Client: The target is a bacterial BppU N-terminal domain-containing protein: MAVQKNWEVDQNTTFKFQVQYTEDDEVTPIDLTGATAKMQVRDTKGGSKLAFTLTSPLGGITIDGPTGTLSIVITPTQTNKLFYPKSSYDVMVIDSNGNKIKIVEGFMTLSRSVTI

The starting antibody Fv, numbered sequentially along each chain, is: VH: EVQLVESGGGLVQPGGSLRLSCAASGFSFEYFWMNWVRQAPGKGLEWVGEIKDKANGGTTHYAESVKGRFTISRDDSKNSLYLQMNSLKTEDTAVYYCARGYSDILRIPRSGKKKYPWGQGTTVTVSS VL: DIVMTQTPLSLSVTPGQPASISCKSSQSLVDSYGNTRLNWVLQKPGQSPQRLIYEVSIRLSGVPDRFSGSGSGTDFTLKISRVEAEDVGVYYCMQDRSGLTFGQGTKLEIK

This is the structural model for those sequences.
Amino acid sequence: MAVQKNWEVDQNTTFKFQVQYTEDDEVTPIDLTGATAKMQVRDTKGGSKLAFTLTSPLGGITIDGPTGTLSIVITPTQTNKLFYPKSSYDVMVIDSNGNKIKIVEGFMTLSRSVTI
Amino acid sequence: EVQLVESGGGLVQPGGSLRLSCAASGFSFEYFWMNWVRQAPGKGLEWVGEIKDKANGGTTHYAESVKGRFTISRDDSKNSLYLQMNSLKTEDTAVYYCARGYSDILRIPRSGKKKYPWGQGTTVTVSS
Amino acid sequence: DIVMTQTPLSLSVTPGQPASISCKSSQSLVDSYGNTRLNWVLQKPGQSPQRLIYEVSIRLSGVPDRFSGSGSGTDFTLKISRVEAEDVGVYYCMQDRSGLTFGQGTKLEIK
Repeated sequence: MAVQKNWEVDQNTTFKFQVQYTEDDEVTPIDLTGATAKMQVRDTKGGSKLAFTLTSPLGGITIDGPTGTLSIVITPTQTNKLFYPKSSYDVMVIDSNGNKIKIVEGFMTLSRSVTI
Repeated sequence: EVQLVESGGGLVQPGGSLRLSCAASGFSFEYFWMNWVRQAPGKGLEWVGEIKDKANGGTTHYAESVKGRFTISRDDSKNSLYLQMNSLKTEDTAVYYCARGYSDILRIPRSGKKKYPWGQGTTVTVSS
Repeated sequence: DIVMTQTPLSLSVTPGQPASISCKSSQSLVDSYGNTRLNWVLQKPGQSPQRLIYEVSIRLSGVPDRFSGSGSGTDFTLKISRVEAEDVGVYYCMQDRSGLTFGQGTKLEIK
């Protein structure tokens, strides 16, 4: 089951965060060597209009495999594609054995930009 | 298993000193801010103070009621949090809890079940 | 310091009826990552405090879905859709953006 995490995102800015996939002790990293990751943001939950997609390794997600750490960077161009007050997102990891794991999901609440 | 165990409580006279300990296990203690919280008999929960993790400067912040008398410290090699209480007053009589606080990194446990541990507390009685 | 103000301070509720508790913070609880650091804590008689809800609305494992949190910025609400006997105790709103500061508590009793 994915952890639920909500974010507030400023439109037309860079938004960054990191997550670490761990055993249930929240200490022991799960080795994600050979894994890939994908994140999608949609203006409403559950298959509504796609705002943007991030992918590893060159599409905005970097995986440090041995530490189980994902570094996620959303560009100003991408945050400008958000217009609804609340969007849904999830982050999927595909491990080296091909298993798909949703590690985190939630909402992104938009703070609209005055400067463009 | 994530656990916090407080110890060191007891009976002490006004003006005295006491040192409380909190042993942490089952999580990366060094990455978390830690807190002391107390509850006087028949009263609500009152925050005592915090200590940040080393990466965030290891600095402390205290409630006004204890500032200058209490000192929070931590030993990350022993997964331990401490509360040194000096110049104790009768109004310091309470059950003292340690509580895990903030961390910069969002940790995603395999089960997806996050935990927010509280200890059982240790009782401090300040009485003449 | 962030001051948390909670209303009401006491509720007496007939079993099966709803309950609502309000909490107001002296400043925004949104952290540098955009999380709203508002929590609800229950202390049952004779027990240590336990967290029910984190980040405004997210229930911890084992917390019944009759508990729901809502709000934003500085104004927050805990609702219990149908109060049961095991829900008695003192409910605190608590912020963990800077320190762990608490509202005064709301004592929930069964009529």

Consultant: All structures and outcomes here are computed predictions, not measurements.

Client: Is heavy-chain P109->Y a gain-of-affinity mutation?

Consultant: No, predicted affinity falls sharply. In the starting design, our first reference, this CDR-H3 proline rests against target D24 and E26. The tyrosine candidate cannot be placed reliably on the target, so its contacts are unknown. Proline restricts the backbone and may hold the loop in a shape that fits. The reference stays.

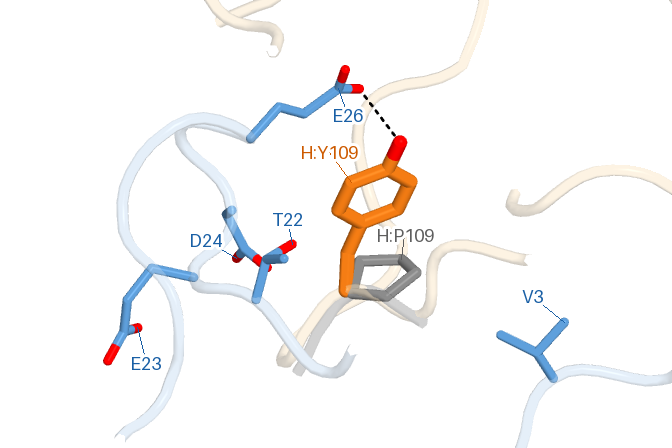
Heavy-chain P109->Y, with the old side chain gray, the new one orange, and target V3, T22, E23, D24 and E26 blue. Throughout, dashed lines are the polar contacts of just the one model drawn; the text follows the consensus of the predictions, so the two can differ.

Client: After heavy-chain L106->F, does binding go down?

Consultant: No, predicted binding goes up instead. The CDR-H3 leucine lies against target K5 and V19 and makes a backbone-to-backbone hydrogen bond with Q20. Phenylalanine keeps all this and also reaches target V3, so its larger ring probably covers this mostly nonpolar patch better. Elsewhere, heavy-chain I108 gains contact with target V19, and light-chain T36 gains a hydrogen bond to target E8. This candidate becomes the reference.

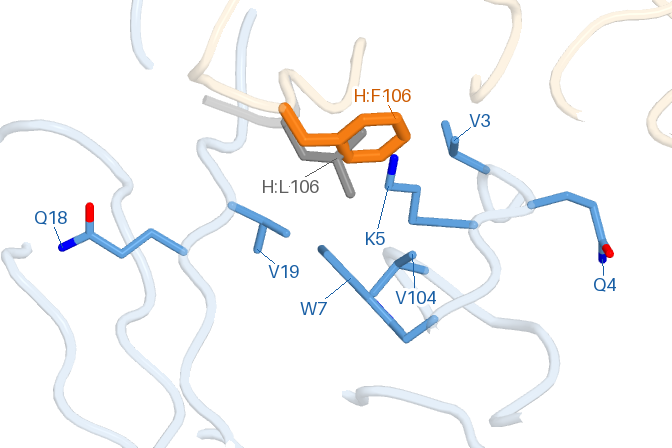
Heavy-chain L106->F among target residues including V3, K5 and V19.

Client: If we introduce heavy-chain P109->R, should we expect the binder to improve?

Consultant: No, expect a steep decline. The proline now touches target V3 as well as D24 and E26, while arginine yields no trustworthy model of the complex. A positive charge might seem to suit those acidic neighbors, but proline's compact, rigid ring apparently matters more. Proline stays.

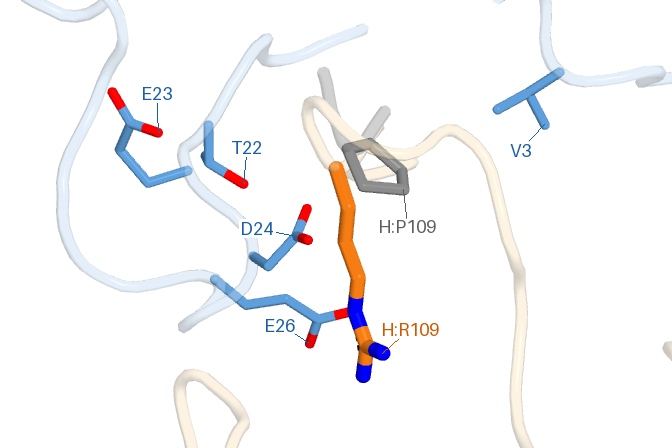
Heavy-chain P109->R beside target V3, T22, E23, D24 and E26.

Client: Should heavy-chain K114->Y be considered a downgrade from the reference?

Consultant: Yes, a predicted downgrade. This CDR-H3 lysine leans on target V3 and forms a salt bridge with E26. Tyrosine touches both but has no positive charge to pair with the glutamate, which is the likely cost. Heavy-chain P109 also loses contact with target V3, and light-chain T36 loses its bond to target E8. Lysine is retained.

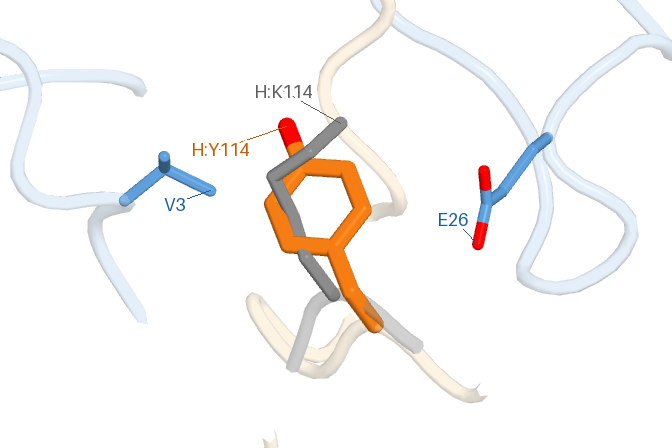
Heavy-chain K114->Y with target V3 and E26.

Client: How does heavy-chain K114->H look for binding?

Consultant: Very poor; modelled binding deteriorates greatly. Histidine also touches target V3 and E26, but it is shorter than lysine and mostly neutral, and the salt bridge disappears. The same contacts are lost elsewhere as with tyrosine, although light-chain N35 gains packing against target K5. Both candidates suggest that the charge matters, but the contacts do not explain why histidine fares worse. The reference is unchanged.

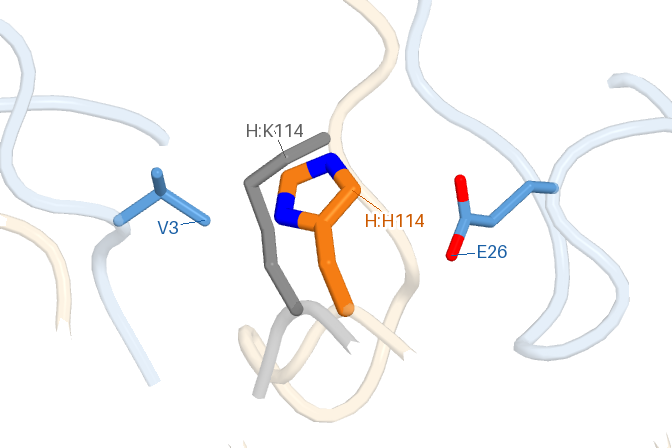
Heavy-chain K114->H with target V3 and E26.

Client: If we make heavy-chain P109->V, do we lose affinity?

Consultant: Yes, predicted affinity falls a long way. Valine keeps proline's contacts with target D24 and E26 but trades V3 for E23. Although heavy-chain K114 gains packing against target E26, heavy-chain F106 loses target V3, heavy-chain I108 loses target I103, and heavy-chain K115 loses its backbone hydrogen bond to target E26. Even a small nonpolar replacement seems to disturb the wider loop, so proline remains.

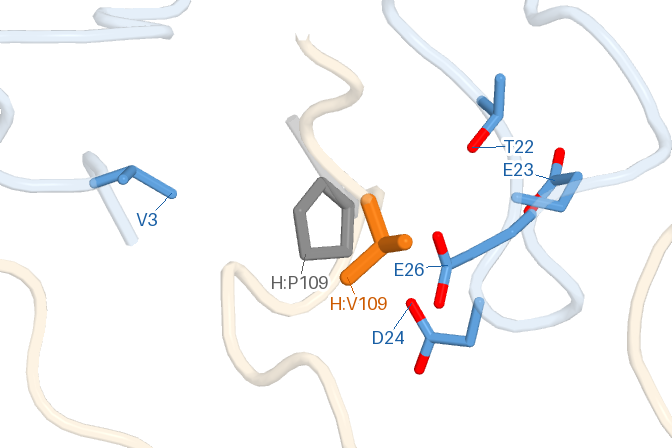
Heavy-chain P109->V near target V3, T22, E23, D24 and E26.

Client: Does light-chain Y33->F bring a gain in affinity?

Consultant: No, computed affinity is about the same. This CDR-L1 tyrosine only grazes target W7 and F15, and phenylalanine only grazes target W7, K16, F17 and Q18. Neither ring is firmly engaged, so the hydroxyl probably contributes little. The mutation is not carried forward.

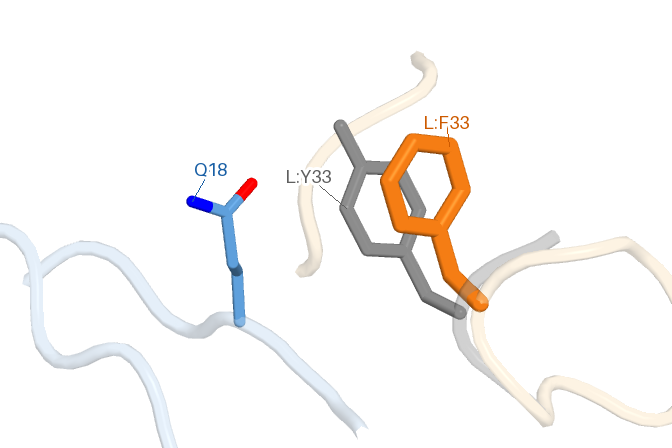
Light-chain Y33->F near target Q18, with the old binder laid onto the new pose.

Client: With heavy-chain F27->M, does binding to the target drop?

Consultant: No, it is predicted to rise. The CDR-H1 phenylalanine brushes target D25 and V27, while methionine brushes only D25, and the bond from light-chain T36 to target E8 is lost. These contacts do not explain the gain. The candidate becomes the reference, carrying heavy-chain M27 and F106.

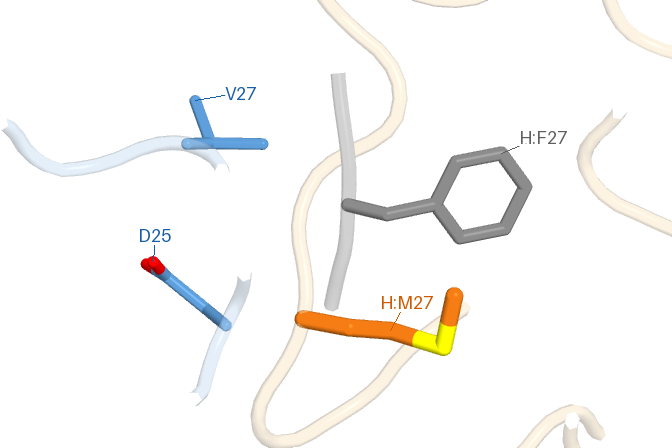
Heavy-chain F27->M beside target D25 and V27.

Client: Should we expect an improvement from heavy-chain F106->R?

Consultant: No, expect no meaningful change. Arginine gives up the ring's packing against target V3 and K5, keeps V19 and the backbone bond with Q20, and adds packing and a hydrogen bond to Q18. Heavy-chain Y102 gains contacts with target E26, and heavy-chain R110 gains a backbone bond with target M1. Meanwhile, heavy-chain S28 loses target V27, and heavy-chain R107 loses target Q20 and E26. The gains plausibly offset the losses, and phenylalanine stays.

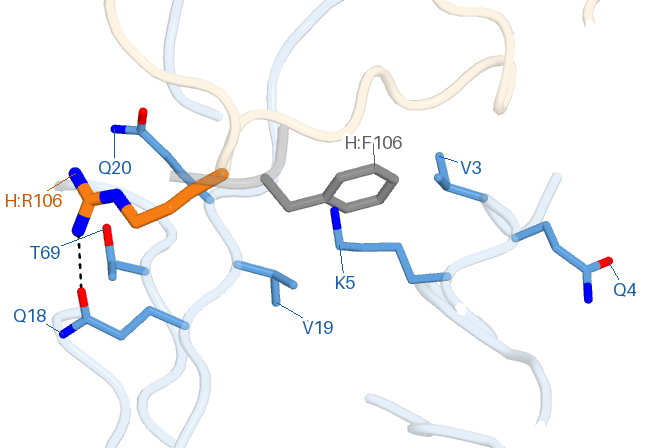
Heavy-chain F106->R among target residues including V3, K5, Q18, V19 and Q20.

Client: Would light-chain N35->T count as a downgrade?

Consultant: No, it is a predicted upgrade. Both residues hydrogen-bond to target K5 from CDR-L1, so the differences lie elsewhere. Light-chain V30 now rests against target E8, light-chain G34 pairs with that glutamate's backbone, and heavy-chain I108 adds a backbone hydrogen bond to target T22. The branched threonine may settle CDR-L1 against the target strand while preserving its own polar contact. This is the new reference.

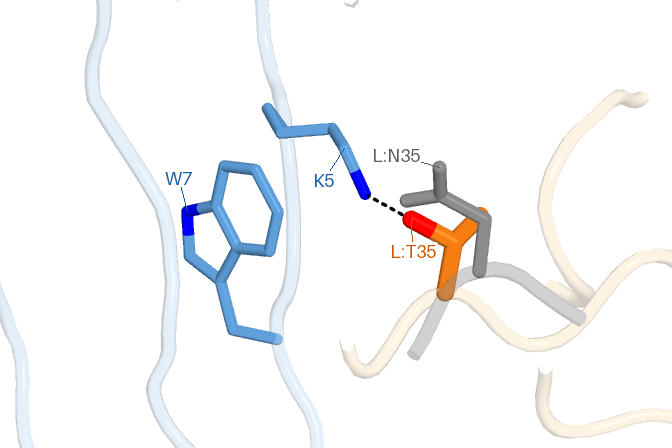
Light-chain N35->T with target K5 and W7.

Client: How does binding look with heavy-chain F106->M?

Consultant: Poor; predicted binding weakens. Methionine keeps target K5, V19 and Q20 and adds a backbone bond with Q18, but misses V3. Also lost are heavy-chain K114's packing against target E26 and the hydrogen bonds from light-chain T36 and Y54 to target E8 and Q4, respectively. Like leucine, methionine seems to cover less of the patch than the ring does, without arginine's side-chain hydrogen bond to compensate. The reference keeps phenylalanine.

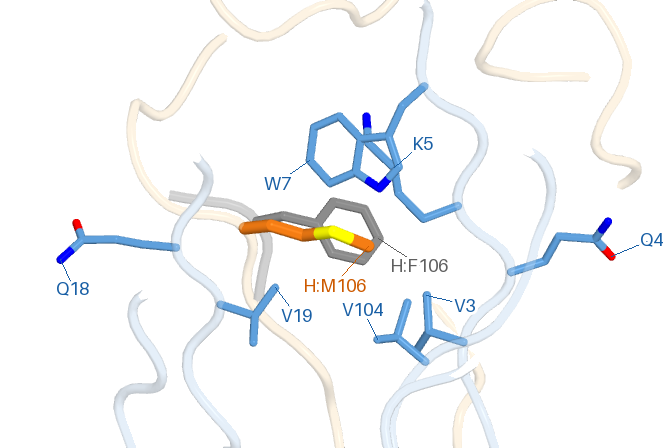
Heavy-chain F106->M among target residues including V3, K5, Q18 and V19.

Client: If we make heavy-chain M27->F, restoring the starting residue, do we lose affinity?

Consultant: Yes, computed affinity drops steeply. In this reference methionine skims target D25 and V27, while phenylalanine skims only D25, and heavy-chain K114 loses its packing against target E26. Such small changes do not account for so large a fall, but the comparisons in both directions favor methionine, which stays.

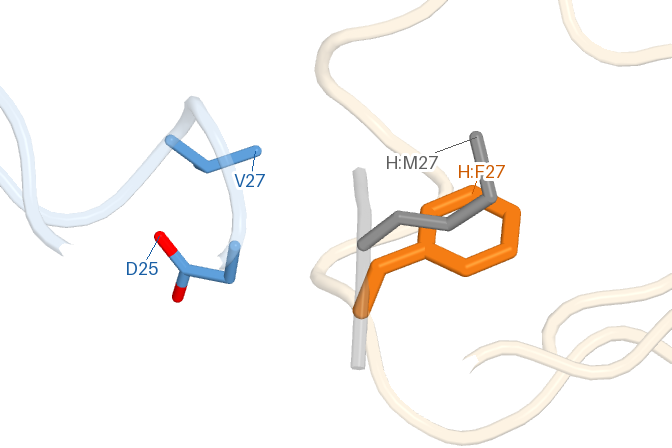
Heavy-chain M27->F beside target D25 and V27.

Client: Is light-chain S98->D a gain-of-affinity mutation?

Consultant: No, predicted affinity is essentially unchanged. Neither serine nor aspartate makes lasting contact with the target from this CDR-L3 position, so the added charge presumably has little to act on. The reference keeps serine.

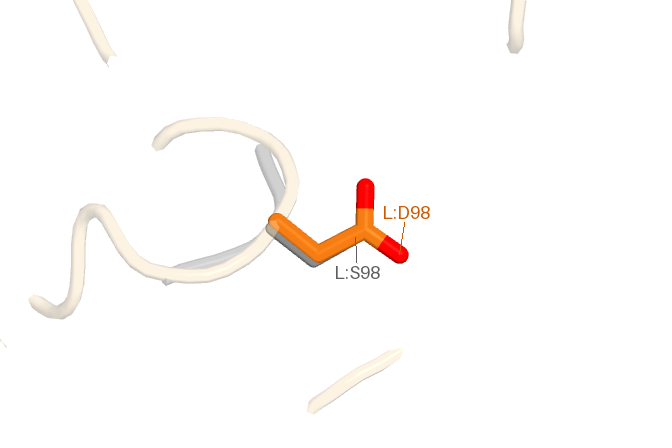
Light-chain S98->D, with no target residue close enough to be drawn.

Client: After heavy-chain F29->L, does binding go down?

Consultant: No, modelled binding stays level. This CDR-H1 position has no consistent target contact with either side chain. Heavy-chain R107 picks up packing against target T22, with no evident benefit, and the reference stands.

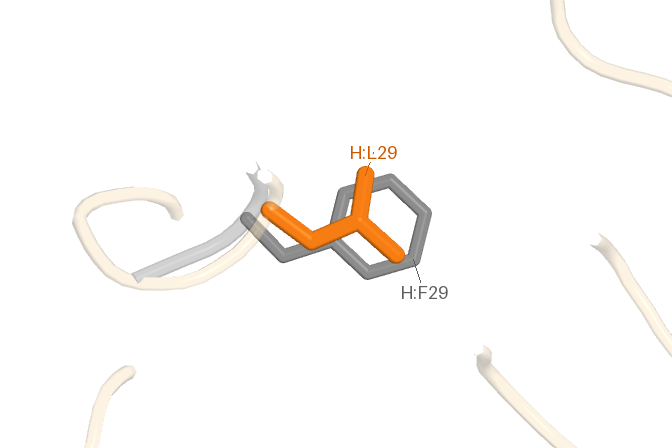
Heavy-chain F29->L, with no target residue near enough to show.

Client: If we introduce heavy-chain P109->Y into the present reference, should we expect it to improve?

Consultant: No, expect a large decline. This time tyrosine can be placed: it touches target D24 and E26 and hydrogen-bonds to E26, but lacks proline's contact with V3. Heavy-chain V2 and S28 gain contacts with target E26, while heavy-chain S28 loses target V27 and heavy-chain I105 loses target Q18 and V19. The new bonds apparently cannot make up for a less well seated loop. Proline is kept.

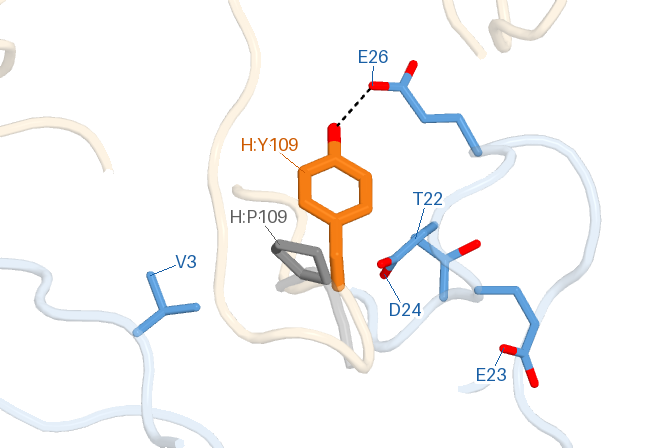
Heavy-chain P109->Y alongside target V3, T22, E23, D24 and E26.

Client: Which design ranks highest overall?

Consultant: The one combining heavy-chain L106->F and F27->M with light-chain N35->T. It is predicted to bind far better than the start, with a confidently modelled interface. Its sequence is: VH: EVQLVESGGGLVQPGGSLRLSCAASGMSFEYFWMNWVRQAPGKGLEWVGEIKDKANGGTTHYAESVKGRFTISRDDSKNSLYLQMNSLKTEDTAVYYCARGYSDIFRIPRSGKKKYPWGQGTTVTVSS VL: DIVMTQTPLSLSVTPGQPASISCKSSQSLVDSYGTTRLNWVLQKPGQSPQRLIYEVSIRLSGVPDRFSGSGSGTDFTLKISRVEAEDVGVYYCMQDRSGLTFGQGTKLEIK

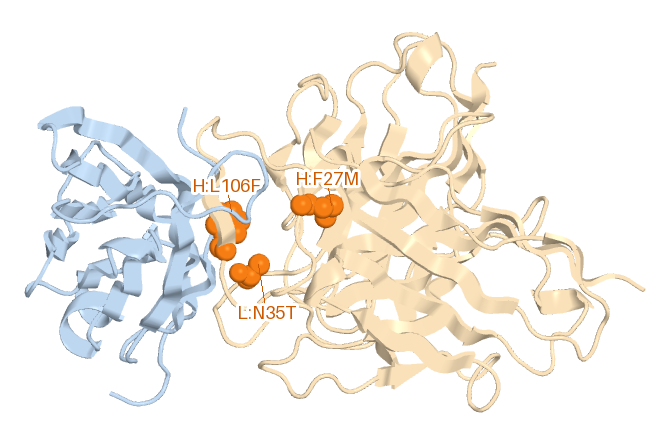
The whole final complex, with the target pale blue, the binder pale orange and the side chains that differ from the start as orange spheres.

Client: What does this target want from a binder?

Consultant: The predictions favor a CDR-H3 that pairs backbone to backbone with target Q20 and T22 through heavy-chain F106, I108 and R110. Nonpolar side chains accompany that pairing, with heavy-chain I108 against target V3, V19, Y21, I103 and V104. At heavy-chain 106, phenylalanine is preferred to leucine or methionine, though arginine does about as well through different contacts.

The target's acidic loop is met by positive charges: heavy-chain R110 pairs with target E23, and heavy-chain R100 and K114 with target E26. Light-chain E55 and a small polar T35 hold target K5, while neighboring CDR-L1 residues engage target E8. Methionine is favored over phenylalanine at heavy-chain 27, for reasons the contacts leave open.

The predictions argue against exchanging heavy-chain K114 for a neutral ring and, most consistently, against replacing heavy-chain P109, where aromatic, charged and small branched side chains all fare far worse.